# Side-chain swaps in a minibinder against a PASTA domain-containing protein

The target, from an Actinotignum timonense PASTA domain-containing protein: MPELATGLTQARSQMEALGLTVETEVRGGNGAAPGTVLGSDPEAGSRVRPGSTVELLVAGAAPDSTVPDVADMAEAEARAVLEKAGFQVQVRYRETRAAAPGTVLRQDPGPGVSAAPGQKVTLIIAAR

The 66-residue starting binder: NNGYIDMKLVMMLVPTIQMFSDMQDTVRRLGKELGDEKRAKRIIKEIAKIMEKRQAEIIKEIKAAQ

Predicted structure:
Amino acid sequence: MPELATGLTQARSQMEALGLTVETEVRGGNGAAPGTVLGSDPEAGSRVRPGSTVELLVAGAAPDSTVPDVADMAEAEARAVLEKAGFQVQVRYRETRAAAPGTVLRQDPGPGVSAAPGQKVTLIIAAR
Amino acid sequence: NNGYIDMKLVMMLVPTIQMFSDMQDTVRRLGKELGDEKRAKRIIKEIAKIMEKRQAEIIKEIKAAQ
């Protein structure tokens, strides 16, 4: 579970001072900045008694944070693509004859997976 | 009703607090980067005052609508 932003922690404290218990559920990207409140349960328009537990749905990832497919790219190209998309790149090398040296064999997380801004993407690069 | 809390209050207060907290974090970071943490602390205190005023306004508005 991603760490709660400082502002959300302060908001929880204020809601508790008003008599509510606040729980949060983190969801993947919806185009909202991480920590943005996407909704609540009970929903806006409802009324609750003091002491009630309310749940806030919060964004856990930045918009468009799906991991690009960089398989078969050269290491430098793959790094550029991933860094432009907002990810940190870590490389590991594997000796193989299955691909030209310097070629991305695998990535983790895989292509299309939602990931937080700044999340590490590990590339397995062919070596001689 | 008299003891109820309108969820509109929650949905207005939480983003407001988040916004001011984000501003304070930005000022704190800049103060550290620029070597002027005393000025940053003063600005953070002023942001807190503004935040408290906005929270009170929101609470008053919601109670008036009940």

The site includes the target's hydrophobic A11, M15, L20 and V37, and a loop carrying A44, S46, R47, V48 and R49. The binder's N-terminal loop pairs backbone to backbone with that target loop, and the first of its two helices lies across the hydrophobic surface. All structures and binding effects here come from computation, with no measurement behind them. Residues belong to the binder unless identified as the target's.

## Round 1

Swapping I to V at position 5 and L to F at position 13 is expected to reduce affinity sharply. In the parent sequence, I5 rests against target L20 and P50, and L13 against target M15. The variant has no reliable pose, so neither swap can be singled out.

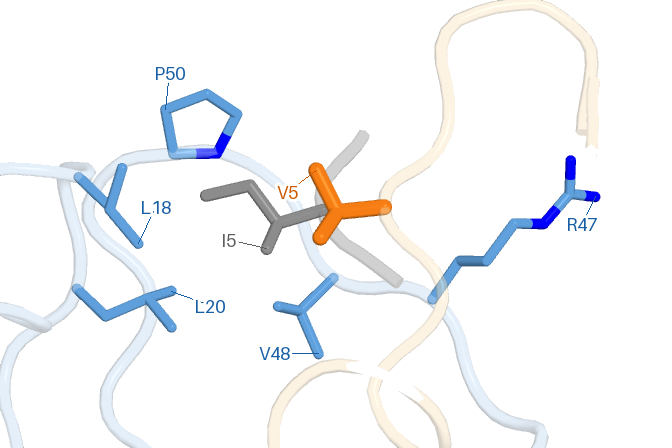
I to V at position 5, overlaid on the parent pose, with the old side chain gray, the new orange, and target L18, L20, R47, V48 and P50 blue. Here and below, any dashes link polar atoms that lie close in one sampled model; a bond that most other predictions lack is treated as absent in the text.

## Round 2

Alone, I to V at position 5 ranks worse, again without a dependable pose. Valine may be too short to fill the space by target L20 and P50. The steeper fall in round 1 suggests that F13 adds its own penalty.

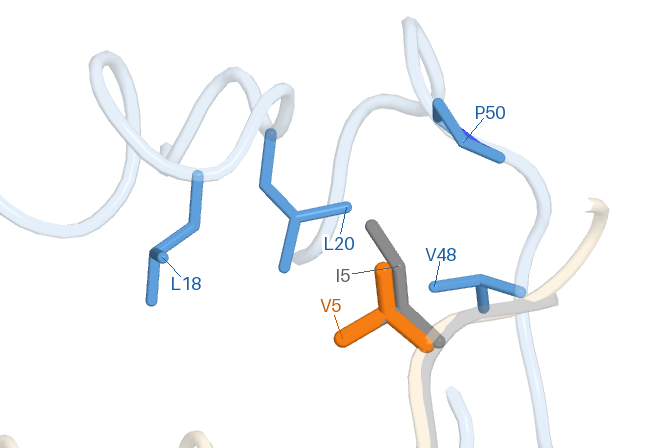
I to V at position 5, beside target L18, L20, V48 and P50.

## Round 3

With L to N at position 34, computed binding is essentially unchanged, and the parent sequence stays. Neither side chain makes lasting contact with the target from this part of helix 1.

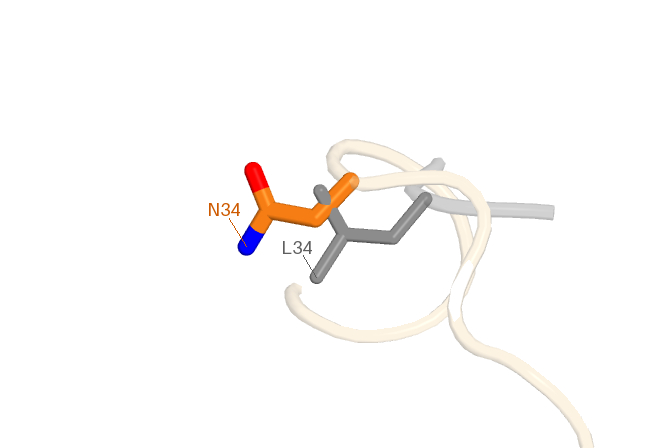
L to N at position 34, with no target residue close enough to draw.

## Round 4

L to M at position 9 with S to E at position 21 is predicted to bind more weakly. In the parent's first helix, L9 grazes target L18 and S21 hydrogen-bonds to the backbone of target G7. Glutamate may disrupt that bond, though the variant's placement is too uncertain to tell.

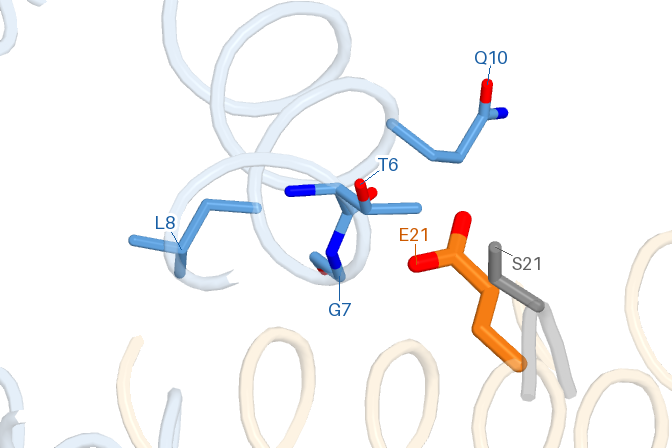
S to E at position 21, near target T6, G7, L8 and Q10.

## Round 5

Y to E at position 4 with S to Q at position 21 is expected to enhance affinity, and both enter the parent sequence. Y4 lies along target R47, V48 and R49, hydrogen-bonding to the last. E4 keeps the packing but trades that bond for a salt bridge and a backbone hydrogen bond with target R47, which also pairs with binder D6.

Q21 loses serine's bond to target G7 and only brushes the surface. An acid beside two arginines seems the likelier source of the gain, but this round cannot separate the swaps.

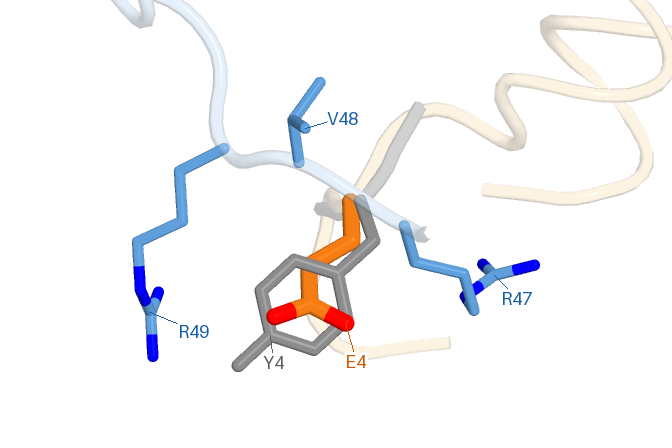
Y to E at position 4, alongside target R47, V48 and R49.

## Round 6

After L to Y at position 13 and I to L at position 62, computed binding goes down steeply. In the parent, L13 skims target Q14 and L18, while I62 in helix 2 leans on that same leucine. No trustworthy pose emerges; the larger ring or the shifted branching could disturb the fit there.

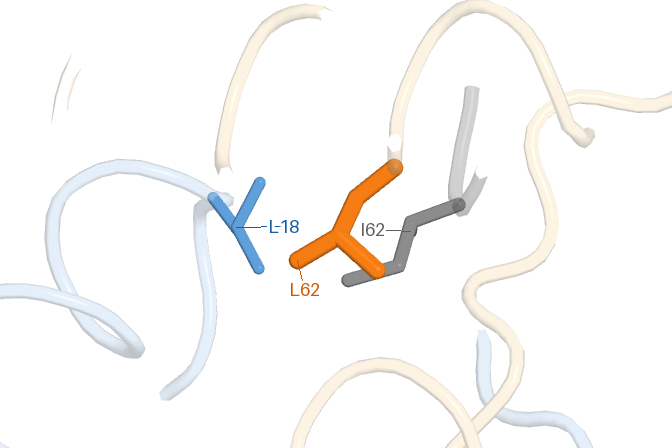
I to L at position 62, next to target L18.

## Round 7

I to Y at position 5 with Q to K at position 21 ranks about level, and neither is kept. Y5 preserves isoleucine's contacts and adds a hydrogen bond to the backbone of target L18, while K21 reaches target T6. E4 gains a salt bridge to target R49 as D6 loses its own to target R47, so the changes may offset each other.

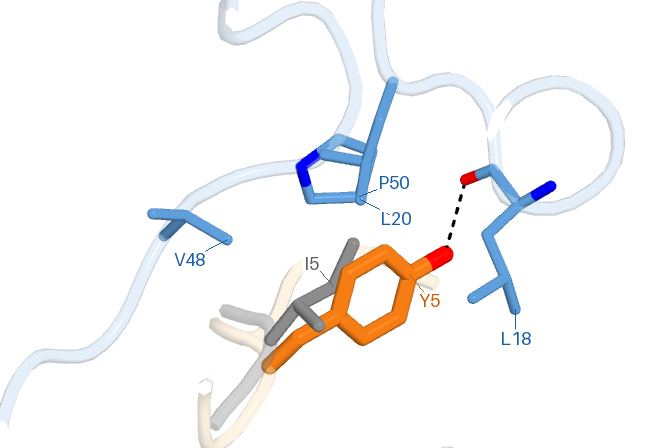
I to Y at position 5, among target L18, L20, V48 and P50.

## Round 8

The variant with E to P at position 4 and I to K at position 17 is expected to be a much weaker binder. It cannot be placed confidently. Proline cannot form E4's salt bridge to target R47, and lysine brings charge to where I17 packs against target Q10, A11 and Q14. Either could be costly.

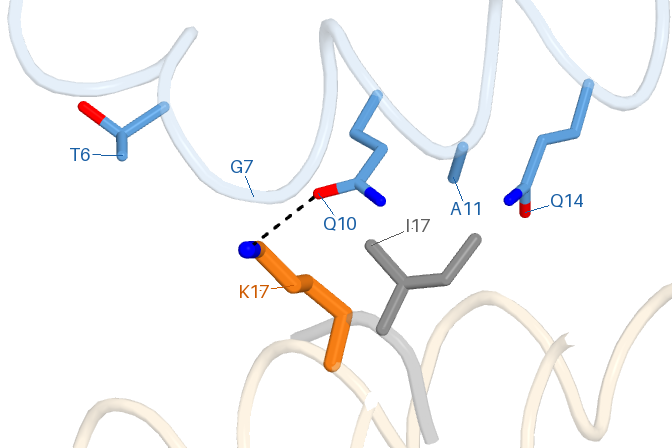
I to K at position 17, near target G7, Q10, A11 and Q14.

## Round 9

M to I at position 7 with Q to D at position 21 ranks worse. I7 keeps the backbone bond to target S46 and picks up target E43, but loses methionine's contact with target V54. K8's backbone bond to target A44 also goes. D21 gains a bond to target G7, so the shorter, branched isoleucine is a plausible but unproven cause.

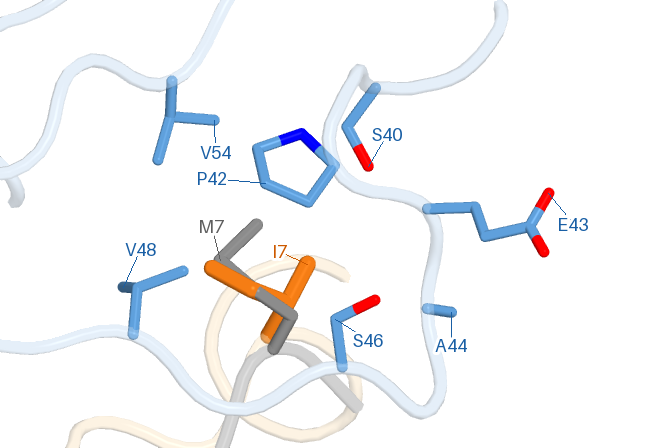
M to I at position 7, among target E43, A44, S46, V48 and V54.

## Round 10

Swapping A to I at position 65 is expected to reduce affinity greatly. A65, at the end of helix 2, hydrogen-bonds to target R47 through its backbone. The variant has no reliable pose, and that contact alone does not explain the loss.

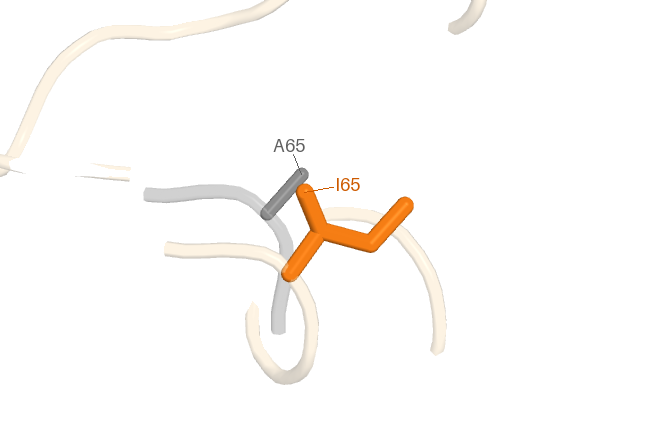
A to I at position 65, with no target residue within drawing distance.

## Round 11

M to E at position 7 with I to L at position 59 is predicted to bind far more weakly. I59 only grazes target Q14 and L18, whereas M7 nestles against target V48 and V54. Burying a charge there is probably expensive, though no dependable pose confirms it.

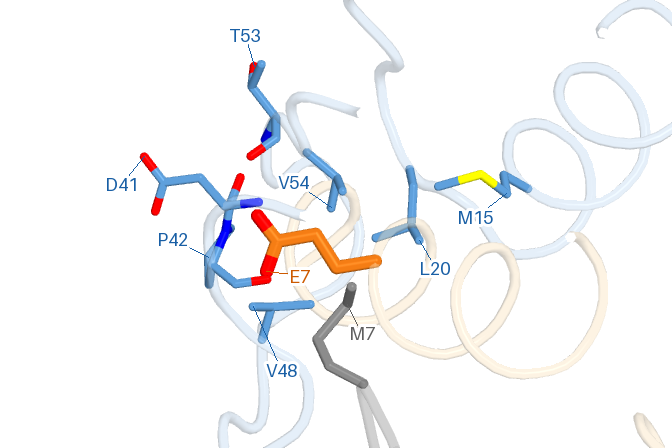
M to E at position 7, overlaid on the parent pose, near target M15, L20, P42, V48 and V54.

## Round 12

With E to L at position 4 and I to M at position 62, the design ranks far worse, and its placement is uncertain. Leucine has no charge to offer target R47, and flexible methionine may fit target L18 less well than isoleucine does.

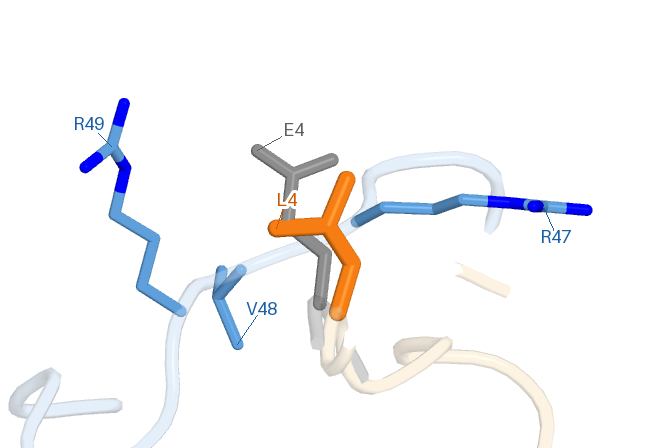
E to L at position 4, beside target R47, V48 and R49.

## Round 13

Q to S at position 21 is predicted to bind more tightly and joins the parent sequence. Glutamine's glancing contacts give way to the original hydrogen bond with the backbone of target G7, which a short hydroxyl side chain seems well placed to make. Only E4 now differs from the start, so it earns the credit for round 5.

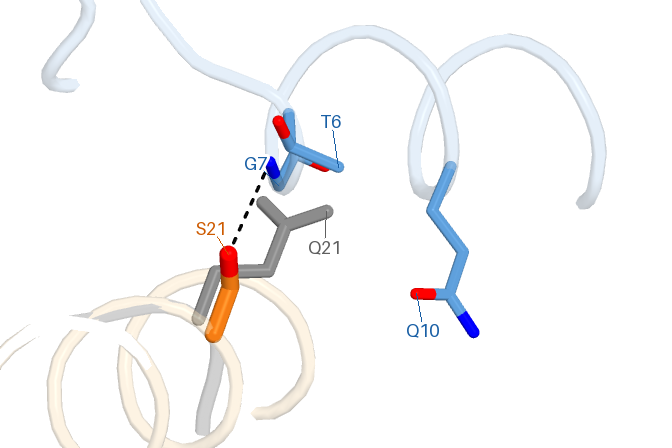
Q to S at position 21, near target T6, G7 and Q10.

## Round 14

With P to A at position 15 and M to S at position 51, computed binding goes up, and both are carried forward. Position 15 makes no steady target contact either way, and S51 gives up methionine's faint touch on target Q10. Elsewhere, M11 now meets target L56 and Q55 hydrogen-bonds to target Q14. The effect looks indirect: removing proline may regularize helix 1, or the smaller serine may let helix 2 settle.

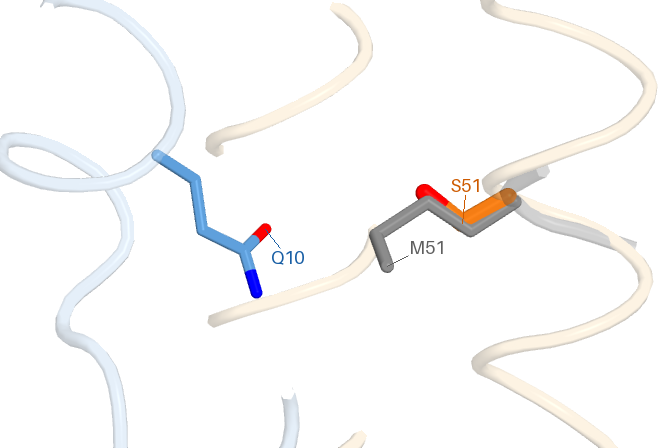
M to S at position 51, near target Q10.

## Round 15

V to A at position 14 with S to Y at position 21 is expected to be a weaker binder. V14 packs against target A11, M15 and V37, while alanine scarcely reaches the first of these. Y21 lies on target T6 and G7 without serine's hydrogen bond. Both losses may contribute.

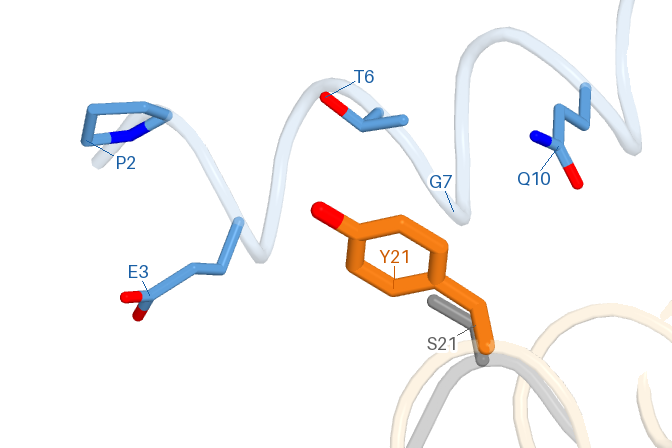
S to Y at position 21, near target P2, E3, T6, G7 and Q10.

## Round 16

I to Y at position 5 with K to Q at position 8 leaves predicted affinity about the same, and the parent sequence stands. Q8 retains lysine's backbone bond to target A44. Y5 again bonds to the backbone of target L18, perhaps offset by the loss of D6's salt bridge and some packing by V10 and I62.

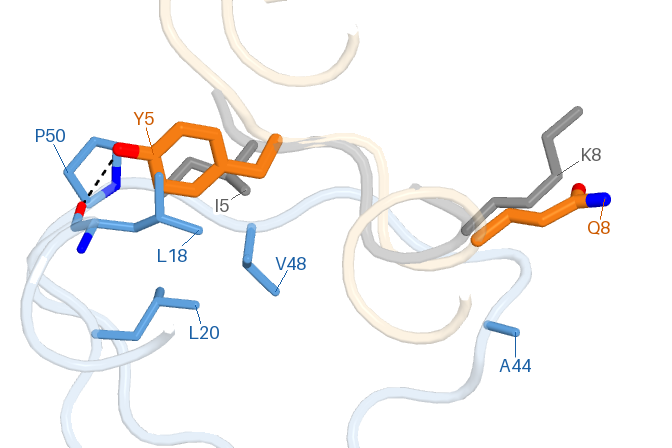
I to Y at position 5 and K to Q at position 8, with target L18, L20, A44, V48 and P50.

## The final design and what the target wants

The best design comes from round 14: NNGEIDMKLVMMLVATIQMFSDMQDTVRRLGKELGDEKRAKRIIKEIAKISEKRQAEIIKEIKAAQ

It carries E4, A15 and S51, ranks far better than the start, and has a confidently predicted interface.

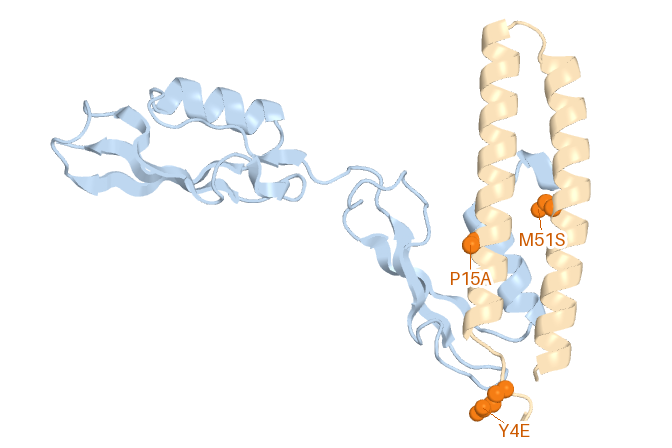
The final complex, with the target pale blue, the binder pale orange, and side chains that differ from the start as orange spheres.

The predictions favor acidic side chains at positions 4 and 6, facing target R47, with positions 5, 7 and 8 pairing their backbones with target V48, S46 and A44. Position 5 appears to need a hydrophobic group larger than valine: isoleucine serves, and tyrosine seems tolerated.

Along helix 1, the favored design has a long, unbranched methionine at position 7, hydrophobic packing from V10, M11, V14 and I17, and hydrogen bonds from Q18 and the small S21 to the target backbone. Helix 2 adds Q55 against target Q14 and I62 against target L18, and the A15 and S51 pair appears to help indirectly.

The predictions argue directly against valine at position 5, glutamine in place of S21, and isoleucine at position 65. Paired swaps also caution against an aromatic ring at 13, charge at 7 or 17, shrinking V14, and replacing E4 or I62.